The starting design is an antibody Fv that rests mainly on the loops of its target, a DinB-like domain-containing protein.

Target: MNSTTAIDVNDLLVEQVDWHWRTQLRPRLDGLTDDEYLWEPVAGMWSVHPRGHGRTEMQGGSGDTTIDFAHPEPTPAPVTTIAWRIAHLVVGVLAMRVHGHFGGPPVDYLGFDYSPTAAGALAQLDEQYAAWLAGVRGWGEEGLREPCGPAEGPWAEHSAPTSSPTSTAS

Starting design: VH: EVKLVESGGGLVQPGGSLSLSCAASGFKFDYYFMTWVRQPPGKALEWLALIKSKSSGSTTEYSASVKGRFTISRDNSQSILYLQMNALRAEDSATYYCTRIQYFPGDKDYWGQGTTLTVSS VL: DIQMTQSPASLSVSVGETVTITCRATKNIAIFLAWYQQKQGRSPQLLVYAADDLDDGVPSRFSGSGSGTQFSLRINSLQSEDFGNYYCQHIDGRSFTFGGGTKLEIK

Predicted complex (target, then binder):
Amino acid sequence: MNSTTAIDVNDLLVEQVDWHWRTQLRPRLDGLTDDEYLWEPVAGMWSVHPRGHGRTEMQGGSGDTTIDFAHPEPTPAPVTTIAWRIAHLVVGVLAMRVHGHFGGPPVDYLGFDYSPTAAGALAQLDEQYAAWLAGVRGWGEEGLREPCGPAEGPWAEHSAPTSSPTSTAS
Amino acid sequence: EVKLVESGGGLVQPGGSLSLSCAASGFKFDYYFMTWVRQPPGKALEWLALIKSKSSGSTTEYSASVKGRFTISRDNSQSILYLQMNALRAEDSATYYCTRIQYFPGDKDYWGQGTTLTVSS
Amino acid sequence: DIQMTQSPASLSVSVGETVTITCRATKNIAIFLAWYQQKQGRSPQLLVYAADDLDDGVPSRFSGSGSGTQFSLRINSLQSEDFGNYYCQHIDGRSFTFGGGTKLEIK
């Protein structure tokens, strides 16, 4: 098995992920309202909250907004709001990988400044997706200027289990 | 090697002001939250202030004991942390430590050697 | 606001003995507690984080335990270099609280 073949497969997967993100997934988040961002159709959903009003014993965040989480992860997995899912994608999927693989600033669930608004969360998502994509492509700073990225691609819950924050950060 | 070196301590009269600085080297200073902690002679450690990383907007938090009197700030281009202390009181007499406390898993804890402030007539 | 109460305030023991220092929080802080050692004239050094994880280079005779509101630091087979002050510390994402400290003296 030669390394050239493995590199070609990775390049194709990255460009396919980015194409779906830019054309199909991220545009579905355009116009996301704060009511939708925080909507809890099921009682007890994990979300973000004003500090002091979190739902779980463990709360992350360095600002006025905190996020519900637990360690070890509960069984069955909790139902989550859009706010929680975006925050998890930003921190647990993208930003920790950017730090661990590409030398970005350290970040984890305790230190992140979670957004109380949909617009703020989408700005954070776009920033971290651009940084992640630039790192994966090897482009450096130019890739970080792209304004949009997909919302639903890598935020699927499946990437979080493979990305134990400490193991992927290394 | 990571180093944190505090300076600016000394003798100040009650009601006076003093600015401490901390020269940081050996790491990407603007990536990290930085804090000040003090210890009066023979007393416990007391956290005073936090300033977040550049990517987190360099926002600040203060303990209730110093809020309104002390100001933490950072110069990321020179890798210097500051503590401006106003309206000083006798109970502010302490050794002041510049710290990069382990906030993120996998990071190391770093403390300076401290600089001593004495507030007396 | 969260307060951390350490006990005992001081302890006089001999080399080779085992000691336990406790830290009590005024509300549930899950596992977000650290232990620091401070030798006279020196800066504090981290021993334990996340209640029971040893920092790199810390001897295995140290161990942390607890969750919620009750935490302990245990030192087995005390060595002469272990004497000094010990502090528990809580971090809640944007602020820090230290316990009052425990002075560990050689008997």
């Amino acid at each position: 098995m030669n390394s050239t073949t493995a590199i070609d497969v990775n390049d194709l997967l990255v460009e396919q992920v980015d194409w779906h993100w830019r054309t199909q997934l991220r545009p579905r988040l355009d116009g996301l309202t704060d009511d939708e961002y925080l909507w809890e159709p099921v009682a007890g959903m994990w979300s973000v909250h004003p500090r002091g009003h979190g739902r779980t014993e463990m709360q992350g965040g360095s600002g006025d907004t905190t996020i519900d989480f637990a360690h070890p992860e509960p069984t069955p997995a909790p139902v989550t709001t859009i706010a929680w899912r975006i925050a998890h994608l930003v921190v647990g999927v993208l930003a920790m990988r950017v730090h661990g693989h590409f030398g970005g600033p350290p970040v984890d669930y305790l230190g992140f400044d979670y957004s109380p608004t949909a617009a703020g969360a989408l700005a954070q998502l776009d920033e971290q997706y651009a940084a992640w994509l630039a790192g994966v492509r090897g482009w450096g700073e130019e890739g970080l200027r792209e304004p949009c990225g997909p919302a639903e691609g890598p935020w699927a819950e499946h990437s979080a289990p493979t990305s134990s924050p400490t193991s992927t950060a290394s | 090697e990571v180093k944190l070196v505090e300076s600016g301590g000394g003798l100040v009269q009650p009601g006076g002001s003093l600015s401490l600085s901390c020269a940081a080297s050996g790491f990407k200073f603007d990536y990290y939250f930085m804090t000040w902690v003090r210890q009066p002679p023979g007393k416990a450690l007391e956290w005073l202030a936090l300033i977040k990383s550049k990517s987190s907007g360099s926002t600040t938090e203060y303990s209730a004991s110093v809020k309104g009197r002390f100001t933490i700030s950072r110069d990321n281009s020179q890798s210097i942390l500051y503590l401006q202390m106003n309206a000083l009181r006798a109970e502010d007499s302490a050794t002041y430590y510049c710290t990069r406390i382990q906030y993120f898993p996998g990071d190391k804890d770093y403390w300076g050697q401290g600089t001593t402030l004495t507030v007396s007539s | 606001d969260i307060q951390m109460t350490q006990s005992p305030a001081s302890l006089s023991v001999s080399v080779g003995e085992t000691v336990t220092i406790t830290c009590r929080a005024t509300k549930n802080i899950a596992i977000f507690l650290a232990w620091y050692q401070q030798k006279q004239g020196r800066s504090p050094q981290l021993l334990v984080y996340a209640a029971d994880d040893l920092d790199d280079g810390v001897p295995s005779r140290f161990s942390g335990s607890g969750s919620g509101t009750q935490f302990s630091l245990r030192i087995n087979s005390l060595q002469s270099e272990d004497f000094g002050n010990y502090y528990c510390q809580h971090i809640d994402g944007r602020s820090f609280t230290f316990g009052g400290g425990t002075k560990l003296e050689i008997k």

Binder residues carry H: or L: for the heavy or light chain, and target residues have no prefix. Numbering is sequential along each chain. All structures and effects of replacements are computed, not measured.

H:Tyr31, H:Tyr32 and the third heavy loop cover the target from Gly104 to Gly111, while H:Lys52 hydrogen-bonds to the Ser62 backbone. The light chain meets Glu57, Met58, Phe69 and Leu110, and places L:Arg94 among Arg51, Ser62 and Asp64. Each mutant is compared with the parent, the best design so far.

## L:D53N

Problem: L:Asp53 has no steady contact with the target. Does its neutral amide counterpart show enhanced predicted affinity?

Solution: No, comparable, and the parent stays. Asparagine also finds no partner, so this charge probably matters little.

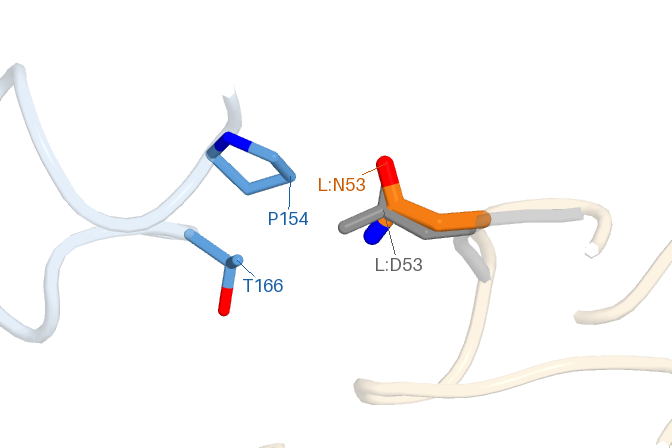
L:D53N near Pro154 and Thr166, with the old side chain gray, the new one orange and target residues blue. These views use one predicted model apiece and draw its polar contacts as dashes; the description keeps to bonds found in a majority of the models.

## L:R94N

Problem: L:Arg94 packs against Ser62 and the like-charged Arg51, and forms a salt bridge with Asp64. Is predicted binding impaired by asparagine?

Solution: Yes, severely, and the mutant is dropped. No reliable pose emerges. Losing arginine's reach and charge may outweigh any relief from repulsion.

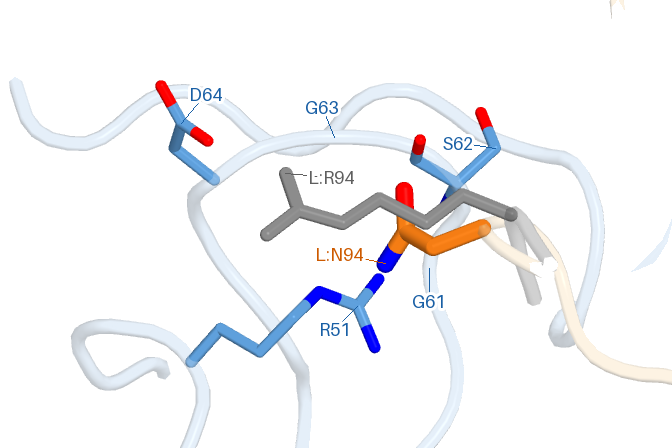
L:R94N overlaid on the parent's pose, near Arg51, Ser62 and Asp64.

## L:G93Y

Problem: L:Gly93 only grazes Gly61, Ser62 and Leu110. Would a tyrosine mutant be expected to bind less well?

Solution: No, better, and it becomes the parent. Tyrosine hydrogen-bonds to Asp108 and lies against Asp108, Leu110 and Gly111. Its ring apparently fills space that glycine leaves empty, although L:Arg94 loses Ser62 and Asp64.

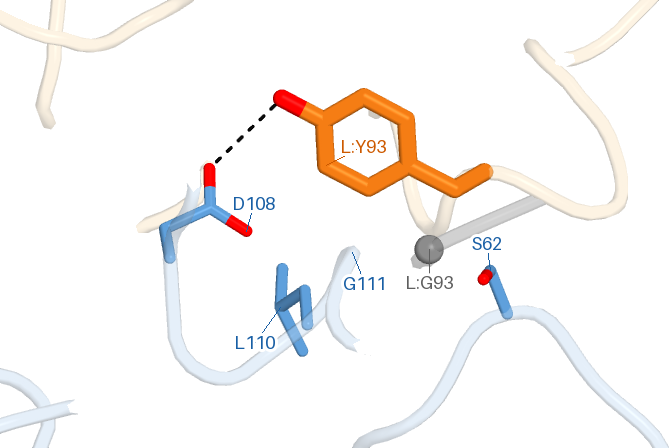
L:G93Y with Ser62, Asp108, Leu110 and Gly111.

## H:Y31W

Problem: H:Tyr31 rests on Gly104 and Pro105. Does the larger ring of tryptophan enhance predicted affinity?

Solution: No, it is comparable, so tyrosine stays. Tryptophan also reaches Gly103 and Pro106, but one ring may already collect most of what this glycine and proline surface offers.

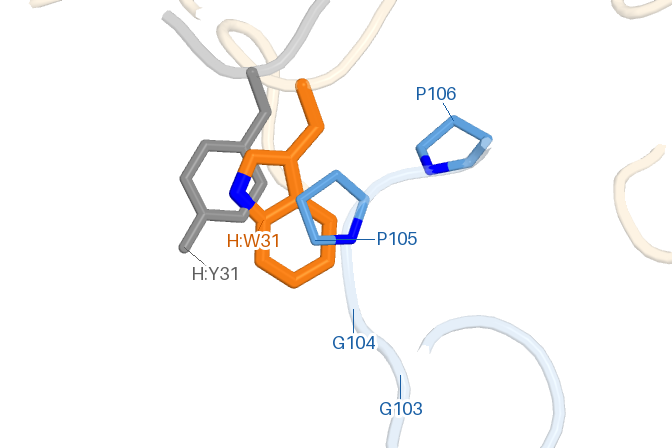
H:Y31W against Gly103, Gly104, Pro105 and Pro106.

## L:N28K

Problem: In the parent, L:Asn28 touches Met58 and hydrogen-bonds to the His71 backbone. Is modelled binding impaired by lysine?

Solution: No, it is preserved, and the parent stands. Lysine leans on Glu57 without a salt bridge, while H:Lys52 gains a hydrogen bond to Ser62. The exchange seems roughly even.

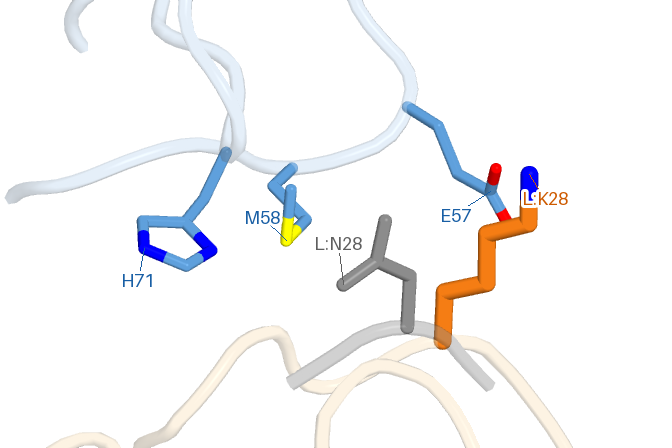
L:N28K with Glu57, Met58 and His71.

## L:R94D

Problem: L:Arg94 still lies against the positive Arg51. Would a negative aspartate here be predicted to bind less well?

Solution: Yes, far less well, with no dependable pose, so arginine stays. Both short replacements fare badly, suggesting a need for length or positive charge. The Asp64 salt bridge cannot be the whole story, since this parent already lacks it.

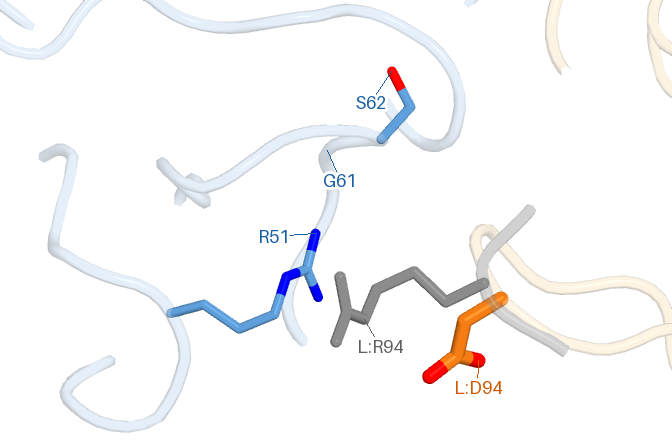
L:R94D near Arg51, Gly61 and Ser62.

## H:F33Y

Problem: H:Phe33 sits against Ser62. Does adding a hydroxyl enhance computed affinity?

Solution: No, it is comparable, and phenylalanine remains. Tyrosine hydrogen-bonds to the Gly111 backbone, and H:Lys52 and L:Arg94 gain contacts with Ser62. New hydrogen bonds may only repay the cost of displacing water.

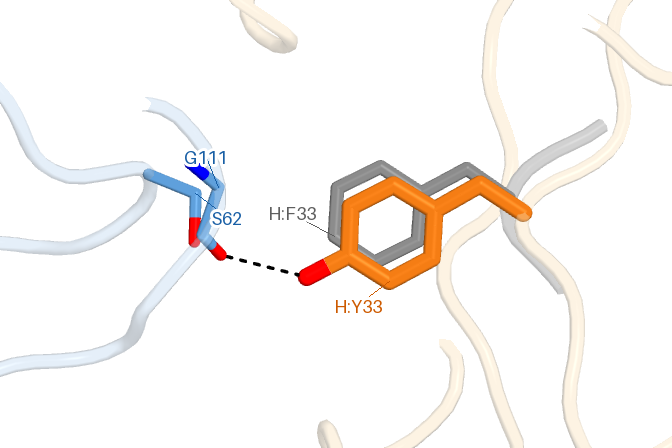
H:F33Y with Ser62 and Gly111.

## L:Y93D

Problem: L:Tyr93 hydrogen-bonds to Asp108 and covers Leu110 and Gly111. Is predicted binding impaired by aspartate?

Solution: Yes, greatly, and tyrosine is kept. The mutant has no trustworthy pose. It probably suffers both from losing the ring and from bringing a negative charge near Asp108.

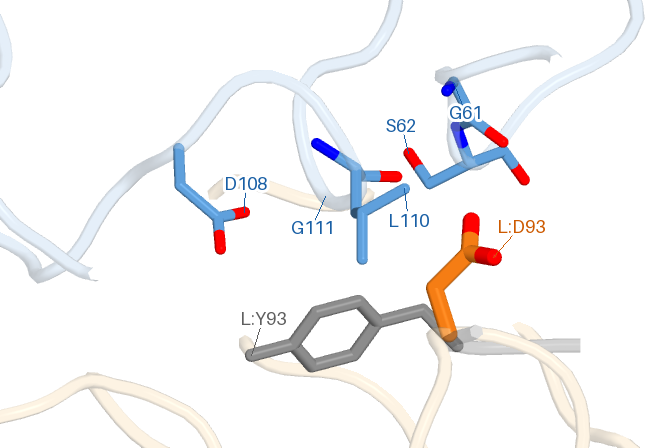
L:Y93D near Asp108, Leu110 and Gly111.

## L:A30S

Problem: L:Ala30 touches Met58 and His71. Would a serine mutant be expected to bind less well?

Solution: No, about as well, and the parent is unchanged. Serine keeps Met58 but not His71, and L:Arg94 regains Ser62. Either small side chain seems to fit.

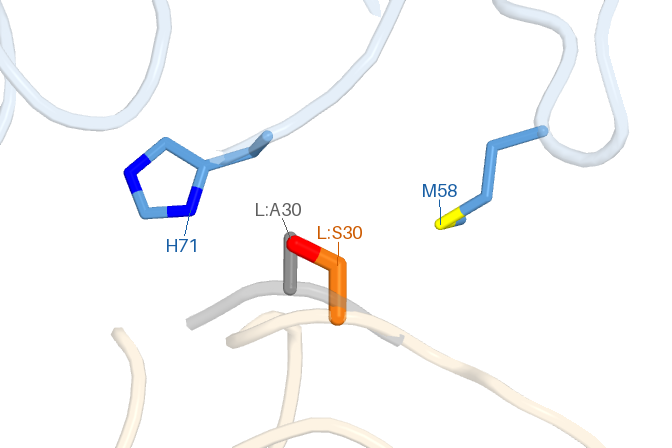
L:A30S beside Met58 and His71.

## H:P105G

Problem: H:Pro105, in the third heavy loop, now packs against Pro150. Does glycine enhance predicted affinity?

Solution: Yes, and this mutant becomes the parent. The glycine backbone hydrogen-bonds to His99 in a target helix, and L:Arg94 returns to Ser62. Removing proline's ring frees the backbone and restores an amide hydrogen, which may let the loop settle against the helix.

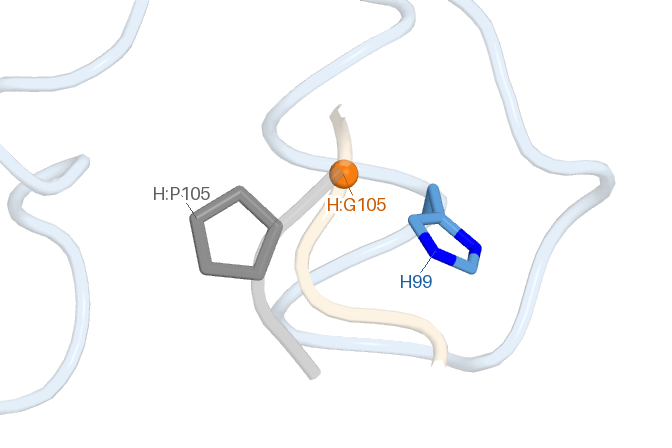
H:P105G near His99.

## H:Y103F

Problem: H:Tyr103 has no persistent target contact in this parent. Is modelled binding impaired by removing its hydroxyl?

Solution: No, it is preserved, and tyrosine stays. Phenylalanine just brushes Asp108 and Trp155, so the hydroxyl appears to contribute little.

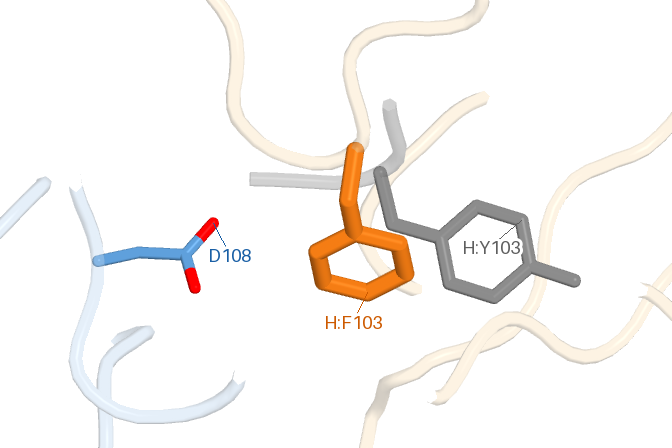
H:Y103F near Asp108.

## H:Q102L

Problem: H:Gln102 rests against Pro106. Would a leucine mutant be predicted to bind less well?

Solution: No, better, and it is the new parent. Leucine itself makes no steady target contact, but the pose shifts. H:Tyr103 meets Pro106, H:Phe104 trades Asp108 for Leu110, and L:Arg94 hydrogen-bonds to the Ser62 backbone. The benefit is probably indirect, through repositioning of the loop.

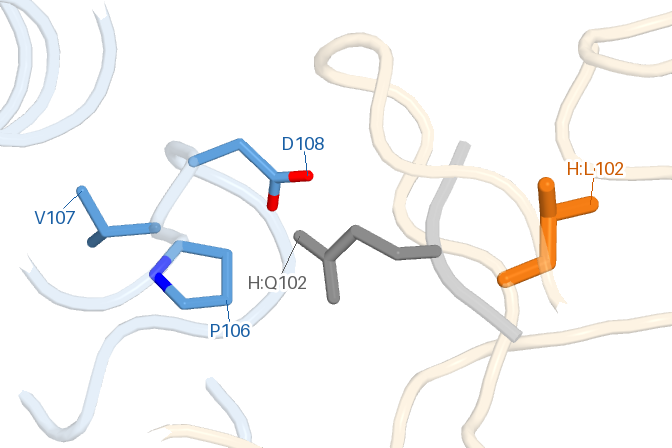
H:Q102L near Pro106, Val107 and Asp108.

## H:Y32R

Problem: H:Tyr32 packs against Pro106. Does arginine enhance computed affinity?

Solution: No, it diminishes it, so tyrosine is retained. Arginine still touches Pro106, but the hydrogen bonds from H:Asp107 to His99 and from L:Asn28 to Glu57 disappear. An aromatic face on proline may steady the wider interface better than a flexible, charged chain.

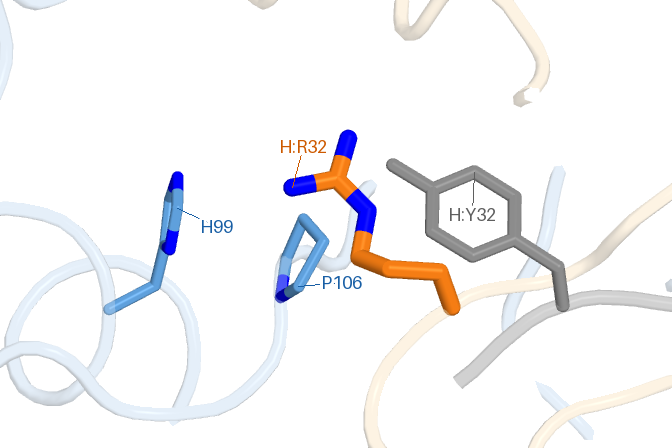
H:Y32R with His99 and Pro106.

## L:Y93T

Problem: L:Tyr93 retains its hold on Asp108, Leu110 and Gly111. Is predicted binding impaired by threonine, a smaller carrier of a hydroxyl?

Solution: Yes, and the parent stands. Threonine touches only Ser62, the pose moves, and L:Arg94 loses Ser62, though H:Tyr31 gains Pro106. Like glycine and aspartate, threonine probably cannot span the gap that tyrosine fills.

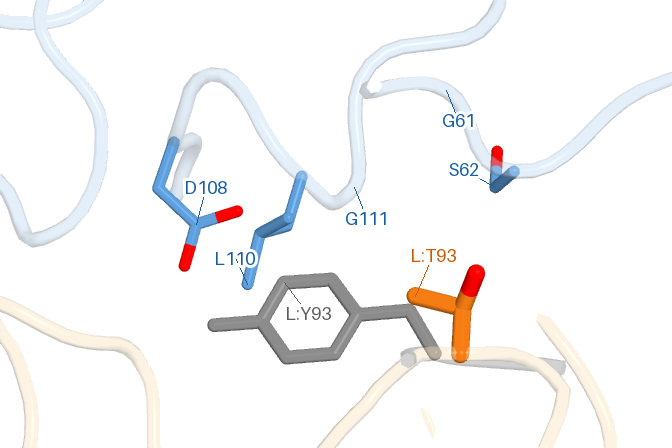
L:Y93T with Ser62, Asp108, Leu110 and Gly111.

## H:F104L

Problem: H:Phe104 lies against Leu110. Would a leucine mutant be expected to bind less well?

Solution: No, about as well, and phenylalanine stays. Leucine only skims Asp108 and Leu110, while H:Phe33 picks up Ser62. The ring seems dispensable when another hydrophobic group takes its place.

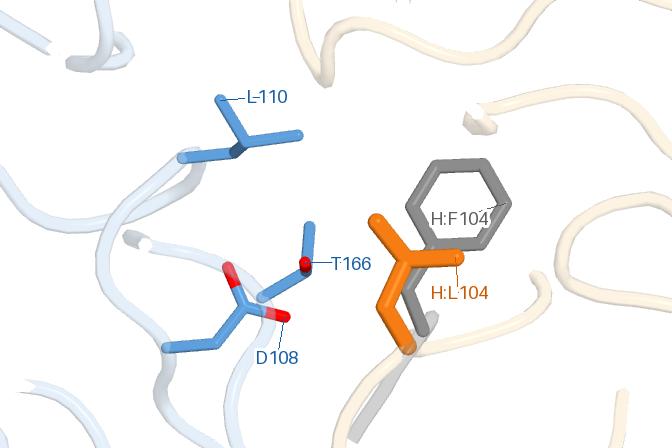
H:F104L near Asp108, Leu110 and Thr166.

## What the target favors

The best design carries L:G93Y, H:P105G and H:Q102L. It has a confidently modelled interface and is predicted to bind far better than the start.

Final design: VH: EVKLVESGGGLVQPGGSLSLSCAASGFKFDYYFMTWVRQPPGKALEWLALIKSKSSGSTTEYSASVKGRFTISRDNSQSILYLQMNALRAEDSATYYCTRILYFGGDKDYWGQGTTLTVSS VL: DIQMTQSPASLSVSVGETVTITCRATKNIAIFLAWYQQKQGRSPQLLVYAADDLDDGVPSRFSGSGSGTQFSLRINSLQSEDFGNYYCQHIDYRSFTFGGGTKLEIK

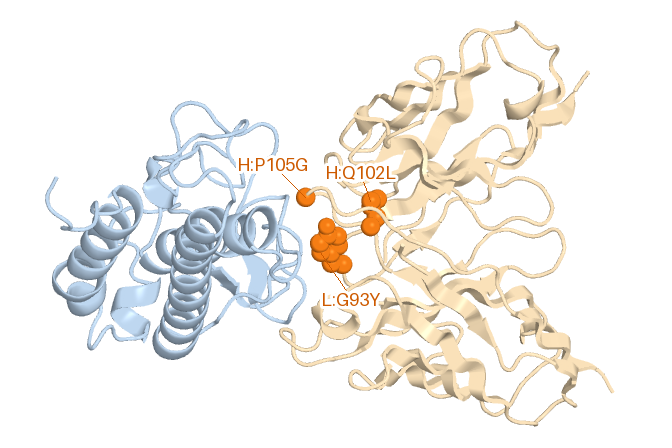
The final complex, with the target pale blue, the binder pale orange and side chains changed from the start as orange spheres.

The predictions favor L:Tyr93, whose ring covers Leu110 and Gly111 and whose hydroxyl suits Asp108. They also favor the long, positive L:Arg94 at Ser62, despite nearby Arg51, and the aromatic H:Tyr32 on Pro106. In the third heavy loop they prefer a flexible H:Gly105 and a hydrophobic H:Leu102, probably for how these place their neighbors.

H:Lys52 at Ser62, H:Asp107 at His99, L:Ile31 at His71 and L:Phe32 at Phe69 and Leu110 also contribute contacts, though their replacements are untested. H:Tyr31, H:Phe33, H:Tyr103, H:Phe104, L:Asn28, L:Ala30 and L:Asp53 each tolerate the one alternative tried, without gain.

The predictions argue against short side chains at L:93 and L:94, particularly acidic ones, and against arginine at H:32.